Q: What is the target?

A: It is a DprA winged helix domain-containing protein from Streptomyces, possibly just one domain of it.

Q: Here is the target sequence: MGGRAVMLIPHRTSGVEESTLPPDHQRILAAVRQAAGPVMARQVGDALGIDVSVRAKLEPLRGRVVRLVDRGWLRKLPDGRFTTCL

And here is the starting binder, a nanobody: QVQLVESGGGSVQAGGSLRLSCAASGNTDSLKKMGWFRQGPGKEREGVASISTRDGFAYYTDSVKGRFTISQDNAKNTIYLQMNSLKPEDTAMYFCAGVDKPGFFGLRIPKDAYWGRGTQVTVSS

Predicted starting complex, target first:
Amino acid sequence: MGGRAVMLIPHRTSGVEESTLPPDHQRILAAVRQAAGPVMARQVGDALGIDVSVRAKLEPLRGRVVRLVDRGWLRKLPDGRFTTCL
Amino acid sequence: QVQLVESGGGSVQAGGSLRLSCAASGNTDSLKKMGWFRQGPGKEREGVASISTRDGFAYYTDSVKGRFTISQDNAKNTIYLQMNSLKPEDTAMYFCAGVDKPGFFGLRIPKDAYWGRGTQVTVSS
Repeated sequence: MGGRAVMLIPHRTSGVEESTLPPDHQRILAAVRQAAGPVMARQVGDALGIDVSVRAKLEPLRGRVVRLVDRGWLRKLPDGRFTTCL
Repeated sequence: QVQLVESGGGSVQAGGSLRLSCAASGNTDSLKKMGWFRQGPGKEREGVASISTRDGFAYYTDSVKGRFTISQDNAKNTIYLQMNSLKPEDTAMYFCAGVDKPGFFGLRIPKDAYWGRGTQVTVSS
């Protein structure tokens, strides 16, 4: 909860481009777009070079992914994997 | 301690196909990810496709997604790049890379990778 108040992610609308997002969030979108299919957060971290075996490094990544889904930049599938919108 | 050897490059007309191979030898059990990178004339080396050796999950740069397929044969310690619908813009030296660290490189140039010598792909219009 508290960490989300520090970084504001705009809702995805026709007038808002990916370039307005913080760098870390832009890298997540690129990684999901580059994936051959829907991905788990751990796989996104692998693509970004994060040591996903370390919980302290993985949890902030998961928080960013959740925020992107909440704001319409990513879609979460019923099986828990993520993919791009559109 | 890991050697990578690419093969399968060549010249092809636009719209054609090529299949690249990268055979790994030496301490190959240590490899966590492998991938293909390319460098065109006067350009920086860029990532093309990569694959996790553990689960076979793949990543592609936007310009090749839908046209190129990376795959692996664990029994032969070999990865492949099937390149379909080739364009002149795909002309480059293609390099195989492998990394032995967890959570490493999507399509970024890795710092501590093993590299092959490269195989040339030329696509004419």

Where do they meet?

A: On two helical stretches of the target, around Gln34 and Ala47, and the adjoining loops. Numbering is sequential along each chain and follows no antibody scheme. All structures and outcomes here are computed, not measured. Each step makes replacements in the best binder so far, called the template.

Q: Is the variant with Tyr59Thr, Gly103Asn and Leu107Gln a poorer binder than the starting template?

A: Yes, it is predicted to be poorer. In the template's CDR2, Tyr59 lies against target Gln34, Ala35 and Ala47 and hydrogen-bonds to the backbone of Gln43. In CDR3, Leu107 also meets target Gln34, while Gly103 only grazes the surface. The variant has no reliable pose, so lost packing is only a plausible cause.

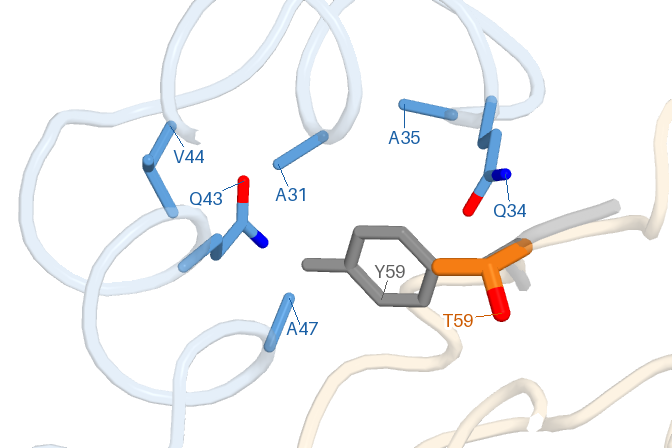
Tyr59Thr is shown with the old side chain gray, the new one orange, and target residues including Gln34, Gln43 and Ala47 blue. Dashes in these pictures mark polar contacts in a single prediction; the text counts only contacts that most of the models share.

Q: Consider Phe105Tyr. Does it raise, lower or preserve binding?

A: It preserves predicted binding, and the template stays. Phe105 in CDR3 brushes target Asp46 and Ala47, whereas tyrosine rests on target Leu48. Binder Lys33 meanwhile loses its hydrogen bond to the target's Asp46 backbone.

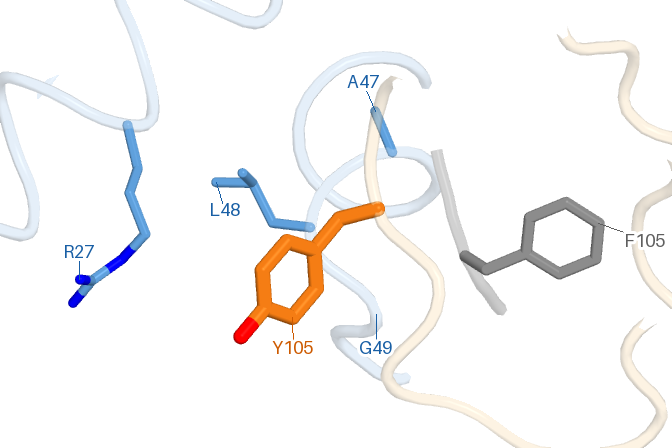
Phe105Tyr is shown near target Ala47, Leu48 and Gly49.

Q: Say whether Phe57Asn, Ala58Leu and Tyr59Asn together hurt or help.

A: They hurt predicted binding badly. The template's Phe57 covers target Ala35, Gly37, Val39 and Gln43, and its Ala58 shares a backbone hydrogen bond with target Ala36. Trading two rings for small amides may strip CDR2 of packing surface, though the variant cannot be placed confidently.

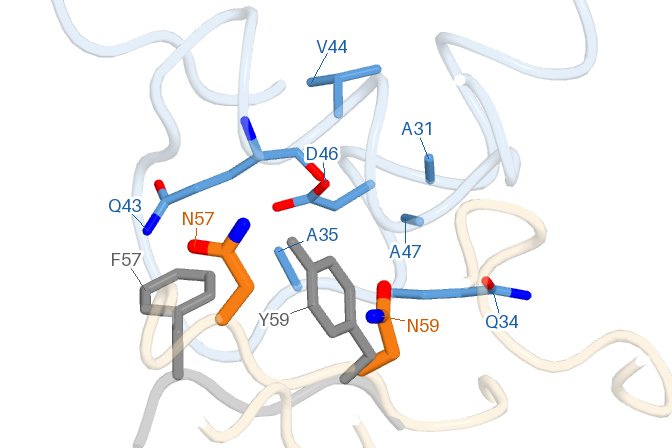
Phe57Asn and Tyr59Asn are overlaid on the template's pose, near target Ala35, Gln43 and Ala47.

Q: Do Phe57Asn, Tyr59Gly and Gly103Val improve binding, or are they a liability?

A: They are a large predicted liability. Both CDR2 rings disappear again, and valine adds bulk where glycine skims target Asp46, Gly49 and Ile50. No dependable pose emerges, and the three effects cannot be separated.

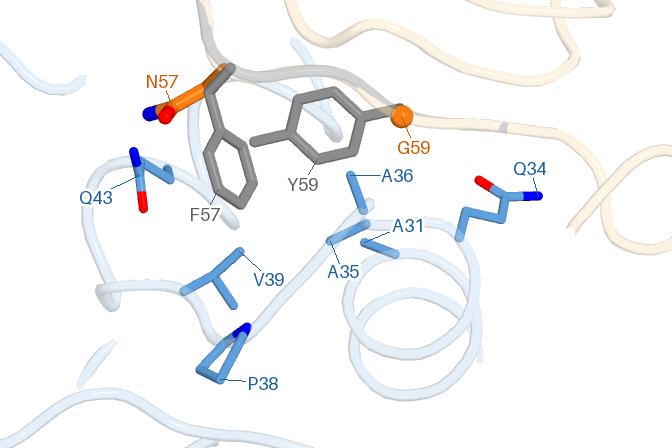
Phe57Asn and Tyr59Gly are overlaid on the template's pose, near target Gln34, Val39 and Gln43.

Q: Is the Phe57Gly variant a poorer binder than the template?

A: No, it is predicted to be equivalent, and it is not adopted. Position 57 loses all steady contact, and binder Lys33 loses its bond to target Asp46. The ring therefore seems dispensable, despite the surface it covers.

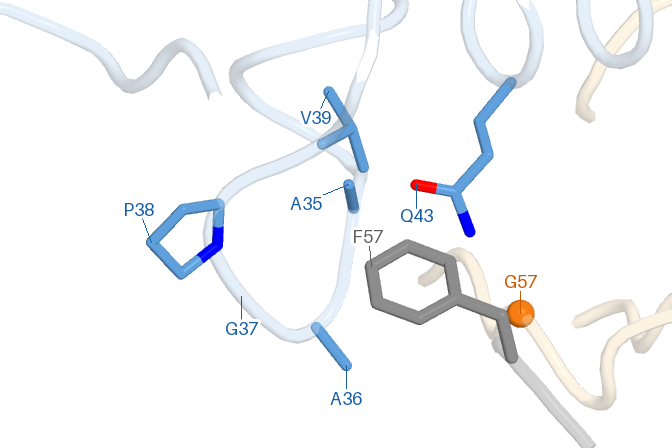
Phe57Gly is shown beside target Ala35, Gly37, Val39 and Gln43.

Q: Consider Ala58Ile, Phe104Tyr and Gly106Lys. Do they raise, lower or preserve binding?

A: They sharply lower predicted binding. In the template, Ala58 and Gly106 bond backbone to backbone with target Ala36 and Ala47, while Phe104 makes only glancing contact. Larger side chains might obstruct such close approaches, but the variant's placement is too uncertain to tell.

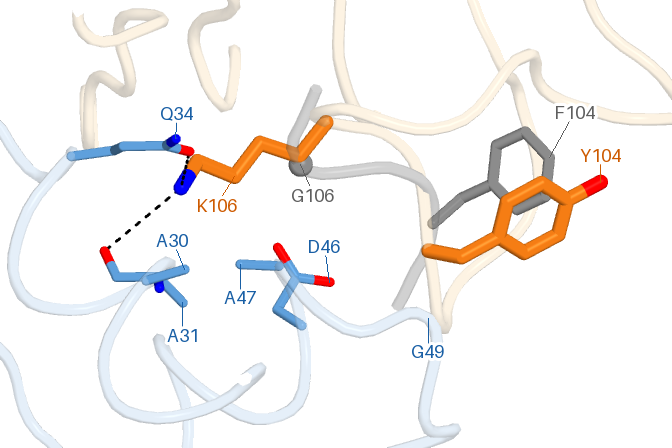
Gly106Lys and Phe104Tyr are shown with target Gln34, Asp46 and Ala47.

Q: Say whether Tyr59His, Gly103Ala and Gly106Glu hurt or help.

A: They hurt, by prediction, and leave no trustworthy pose. Histidine offers less surface than tyrosine to target Ala35 and Ala47, and glutamate brings charge where binder Gly106 meets the target backbone. Either could matter, as could the added methyl at 103.

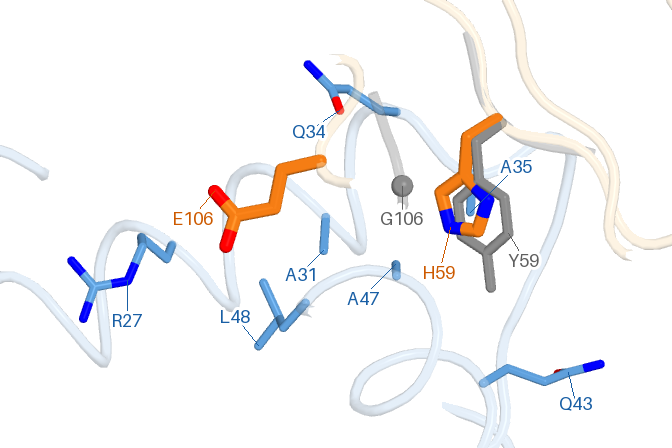
Tyr59His and Gly106Glu are shown with target Gln34, Gln43 and Ala47.

Q: Does Phe105Leu improve binding, or is it a liability?

A: Neither; it is predicted to be neutral, so the template stands. Like tyrosine, leucine trades faint contact with target Asp46 and Ala47 for packing against Leu48. This position apparently does not need a ring.

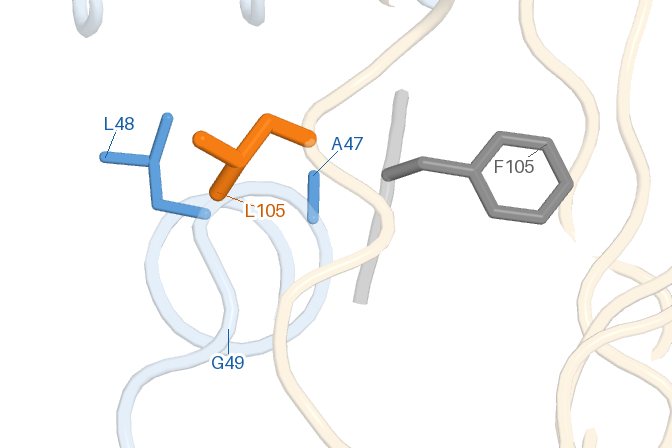
Phe105Leu is shown near target Ala47, Leu48 and Gly49, with the old binder overlaid on the new pose.

Q: Do Lys33His, Ala58Tyr and Leu107His make a poorer binder?

A: Yes, a far poorer one in the prediction. The original residues touch target Asp46, Ala36 and Gln34 respectively, and the variant finds no convincing pose. Crowding at 58 or lost hydrophobic contact at 107 could contribute.

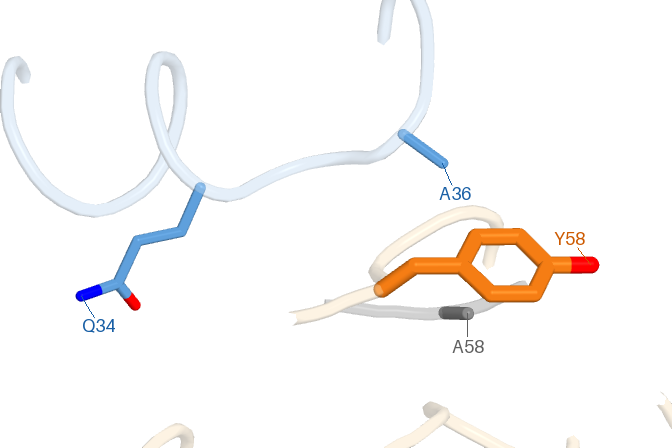
Ala58Tyr is shown beside target Gln34 and Ala36.

Q: Consider Pro102Gly. Is binding raised, lowered or preserved?

A: Predicted binding is preserved, and proline stays. It has no steady target contact here, while the more flexible glycine just reaches target Gly49. Binder Phe105 gains packing on target Leu48 as binder Gly106 loses its bond to Ala47 of the target, changes that may cancel.

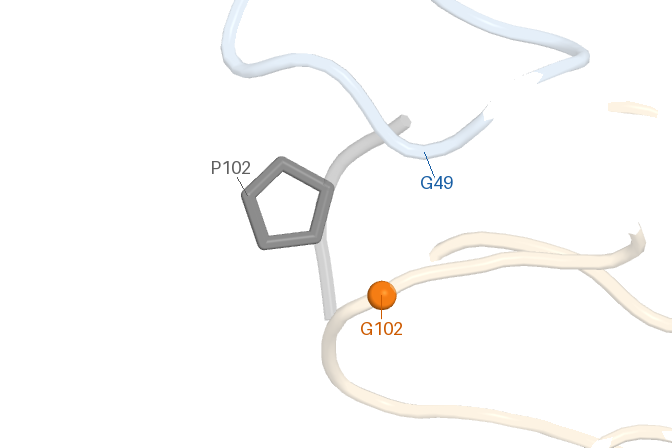
Pro102Gly is shown near target Gly49, with the old binder overlaid on the new pose.

Q: Say whether Lys33Ala hurts or helps.

A: It helps predicted binding and enters the template. Lys33 in CDR1 leans on target Asp46 and bonds to its backbone, whereas alanine makes no lasting contact. Binder Asp62 also stops packing against target Arg33. These losses do not explain the gain, though removing a long, charged side chain might let neighbouring residues settle better.

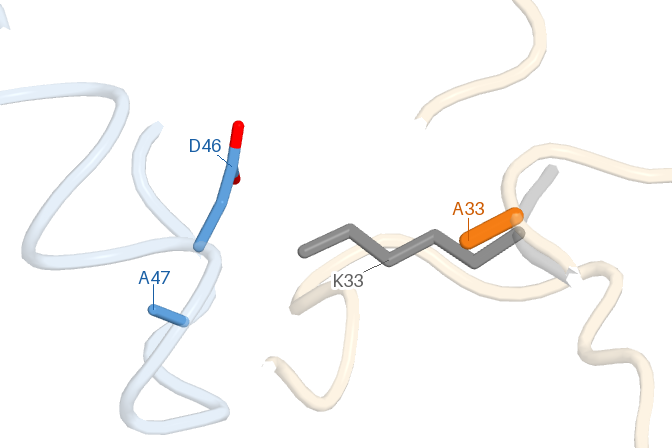
Lys33Ala is shown beside target Asp46 and Ala47.

Q: Do Phe57Val, Tyr59Trp and Phe104Tyr improve binding, or are they a liability?

A: They greatly improve predicted binding, and all three join the template. Trp59 gives up tyrosine's hydrogen bond and its contact with target Gln34, but spans target Ala31, Ala35, Val39, Gln43 and Ala47. Its broad ring plausibly suits that mostly nonpolar patch. Val57 keeps only target Gln43. At 104, phenylalanine by now packs against target Asp46 and bonds to its backbone; tyrosine retains the packing, with the backbone bond moving to target Gly49. This step alone cannot divide the credit.

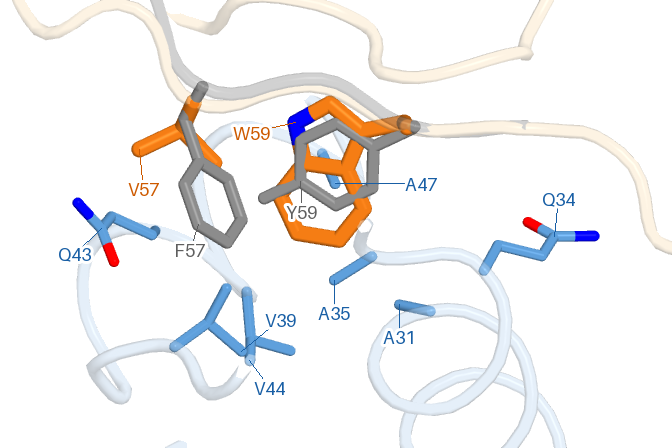
Tyr59Trp and Phe57Val are shown with target Ala31, Ala35, Val39, Gln43 and Ala47.

Q: Is the Trp59Tyr variant a poorer binder than this template?

A: Yes, it is predicted to be poorer. Tyrosine recovers its bond to the target's Gln43 backbone and its contact with Gln34, but loses target Ala31 and Val39. This isolates a contribution from tryptophan and suggests that wider nonpolar coverage outweighs the hydrogen bond.

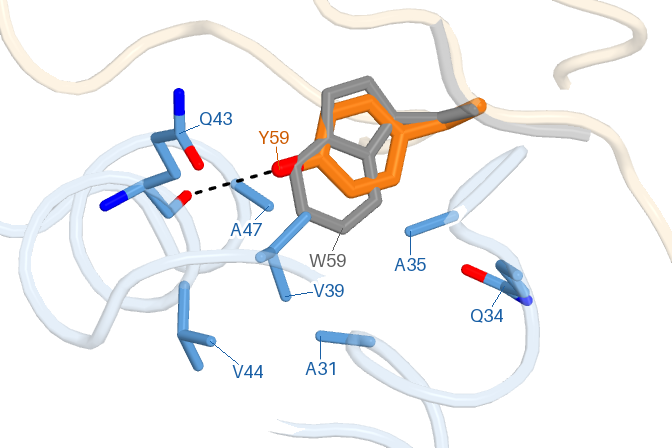
Trp59Tyr is shown with target Ala31, Gln34, Val39 and Gln43.

Q: Consider Ser52Gln. Does it raise, lower or preserve binding?

A: It lowers predicted binding steeply. Ser52 in CDR2 has no steady contact, and glutamine merely brushes target Gln43 and Asp46. Yet three hydrogen bonds vanish, from binder Asp55, Tyr104 and Arg108 to target Gln43, Gly49 and Leu48 respectively. The longer side chain may wedge the surfaces apart.

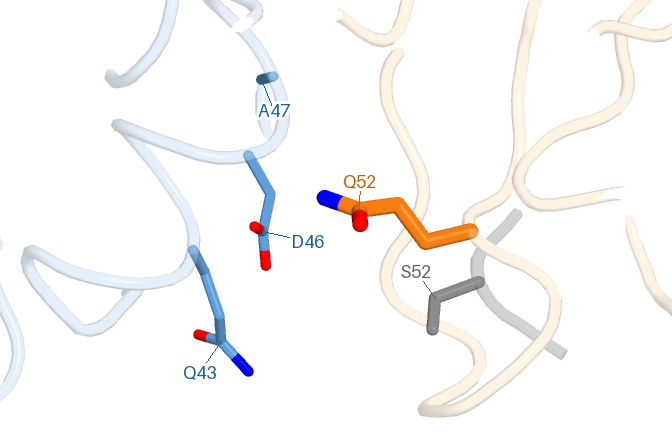
Ser52Gln is shown near target Gln43, Asp46 and Ala47.

Q: Say whether Leu107Gln alone hurts or helps.

A: It is predicted to hurt. Leucine sits against target Gln34, which the polar replacement hardly reaches. Binder Tyr104 also loses its hold on target Asp46 and Gly49, while binder Phe105 moves onto that aspartate. Leucine may help keep CDR3 seated.

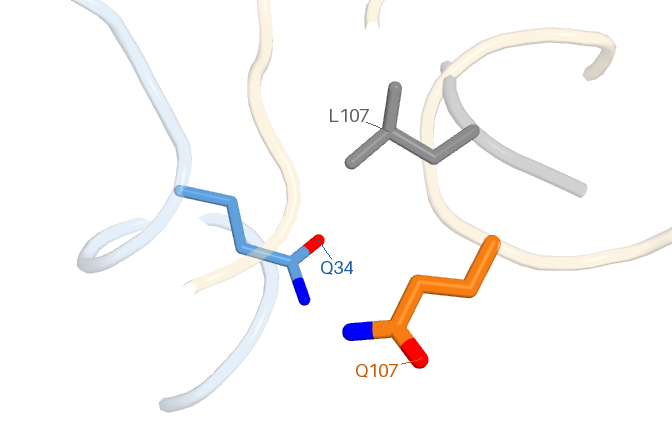
Leu107Gln is shown beside target Gln34.

Q: Are Ser52Gln, Tyr104Ile and Gly106Pro an improvement or a liability?

A: A large predicted liability. Gln52 and Ile104 only graze target Asp46, so tyrosine's packing and backbone bond are gone. Pro106 touches target Ala47 without glycine's hydrogen bond, consistent with proline having no backbone NH. Ser52Gln is very costly alone, so the others' share is unclear.

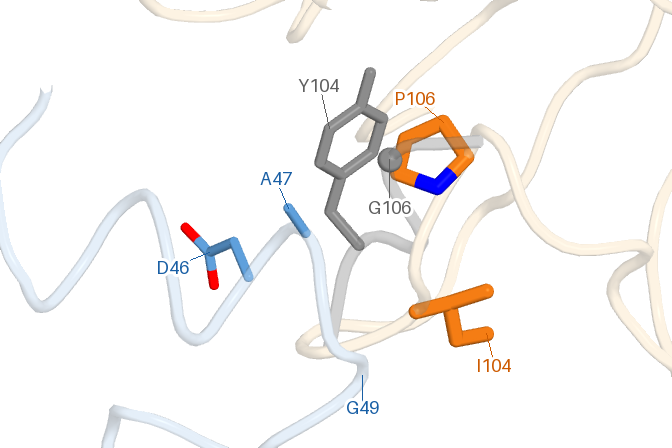
Tyr104Ile and Gly106Pro are shown with target Asp46, Ala47 and Gly49.

Q: Do Lys101Pro, Tyr104Ile and Gly106Pro make a poorer binder?

A: Yes, predicted binding is weaker. Neither residue at 101 holds a target contact. The backbone bonds from 104 and 106 are again missing, and binder Arg108 no longer rests on target Leu48. Two prolines might restrict CDR3 unhelpfully, but no replacement is isolated.

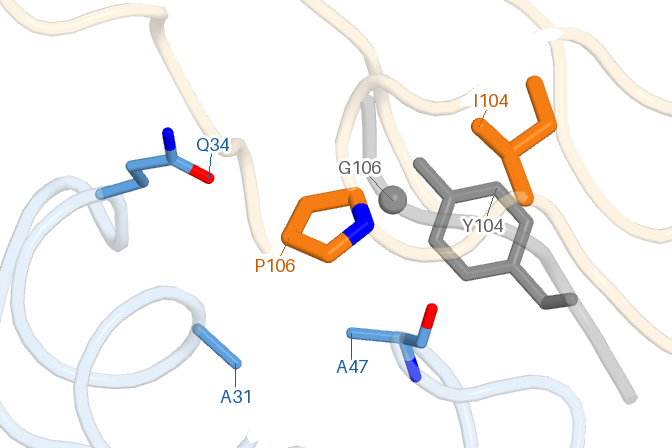
Tyr104Ile and Gly106Pro are shown near target Ala31, Gln34 and Ala47, with the old binder overlaid on the new pose.

Q: Consider Ala58Thr. Does binding rise, fall or hold?

A: It is predicted to fall. Threonine keeps the backbone bond to target Ala36, but binder Tyr104 loses its bond to target Gly49. The local contacts offer no explanation; perhaps the branched side chain shifts the binder's seating.

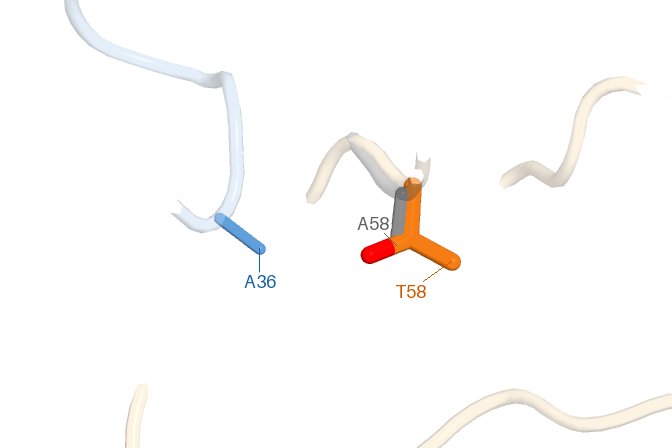
Ala58Thr is shown beside target Ala36.

Q: Say whether Ala58Thr, Trp59Tyr and Tyr104Ile together hurt or help.

A: They hurt predicted binding. Thr58 still bonds to target Ala36, but Tyr59 misses target Ala31 and Val39. Ile104 bonds to the target backbone at Asp46 instead of Gly49 and lacks tyrosine's packing. The first two replacements each hurt alone, leaving isoleucine's effect uncertain.

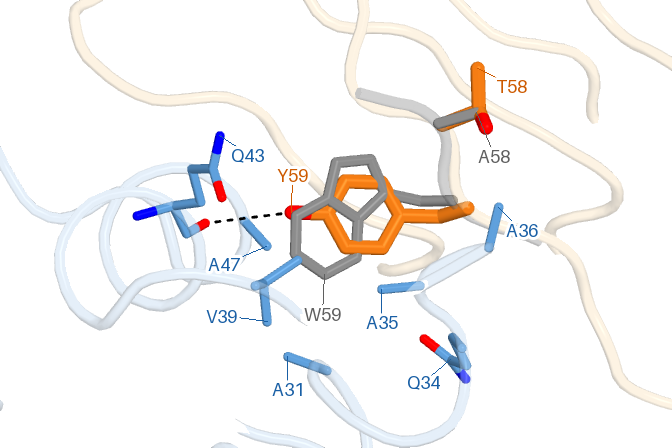
Trp59Tyr and Ala58Thr are shown with target Ala31, Ala36, Val39 and Gln43.

Q: Which design is best overall?

A: The template carrying Lys33Ala, Phe57Val, Tyr59Trp and Phe104Tyr. It is predicted to bind far better than the start, with moderate confidence in its modelled interface.

Its sequence is: QVQLVESGGGSVQAGGSLRLSCAASGNTDSLKAMGWFRQGPGKEREGVASISTRDGVAWYTDSVKGRFTISQDNAKNTIYLQMNSLKPEDTAMYFCAGVDKPGYFGLRIPKDAYWGRGTQVTVSS

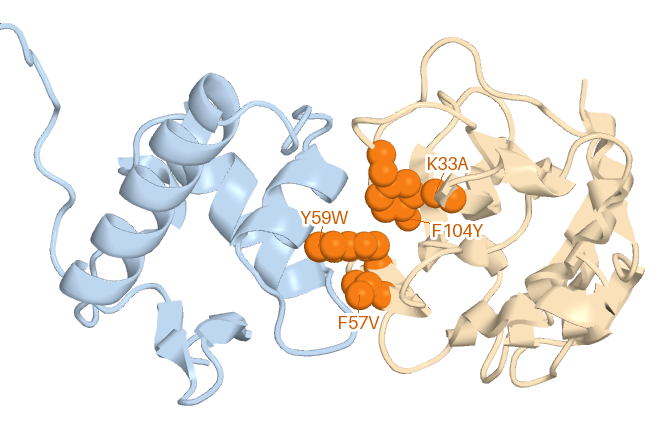
The final complex is shown with the target pale blue, the binder pale orange and the changed side chains as orange spheres.

Q: What does this target want from a binder?

A: The predictions favor tryptophan at binder position 59, across the patch around target Ala31, Ala35, Val39 and Ala47, and leucine at 107 against target Gln34. They favor small residues elsewhere on the binder: Ala33, Ser52 and Ala58. Binder Tyr104 and Gly106 make backbone bonds to target Gly49 and Ala47, though neither position is changed alone. Positions 57 and 105 appear tolerant.

The binder's unchanged framework also takes part in the model, with Asp62 forming a salt bridge to target Arg33, and Tyr60 and Lys65 bonding to the nearby target backbone. The predictions argue against shrinking 59, adding bulk at 52 or 58, making 107 polar and, less certainly, putting proline or charge at 106.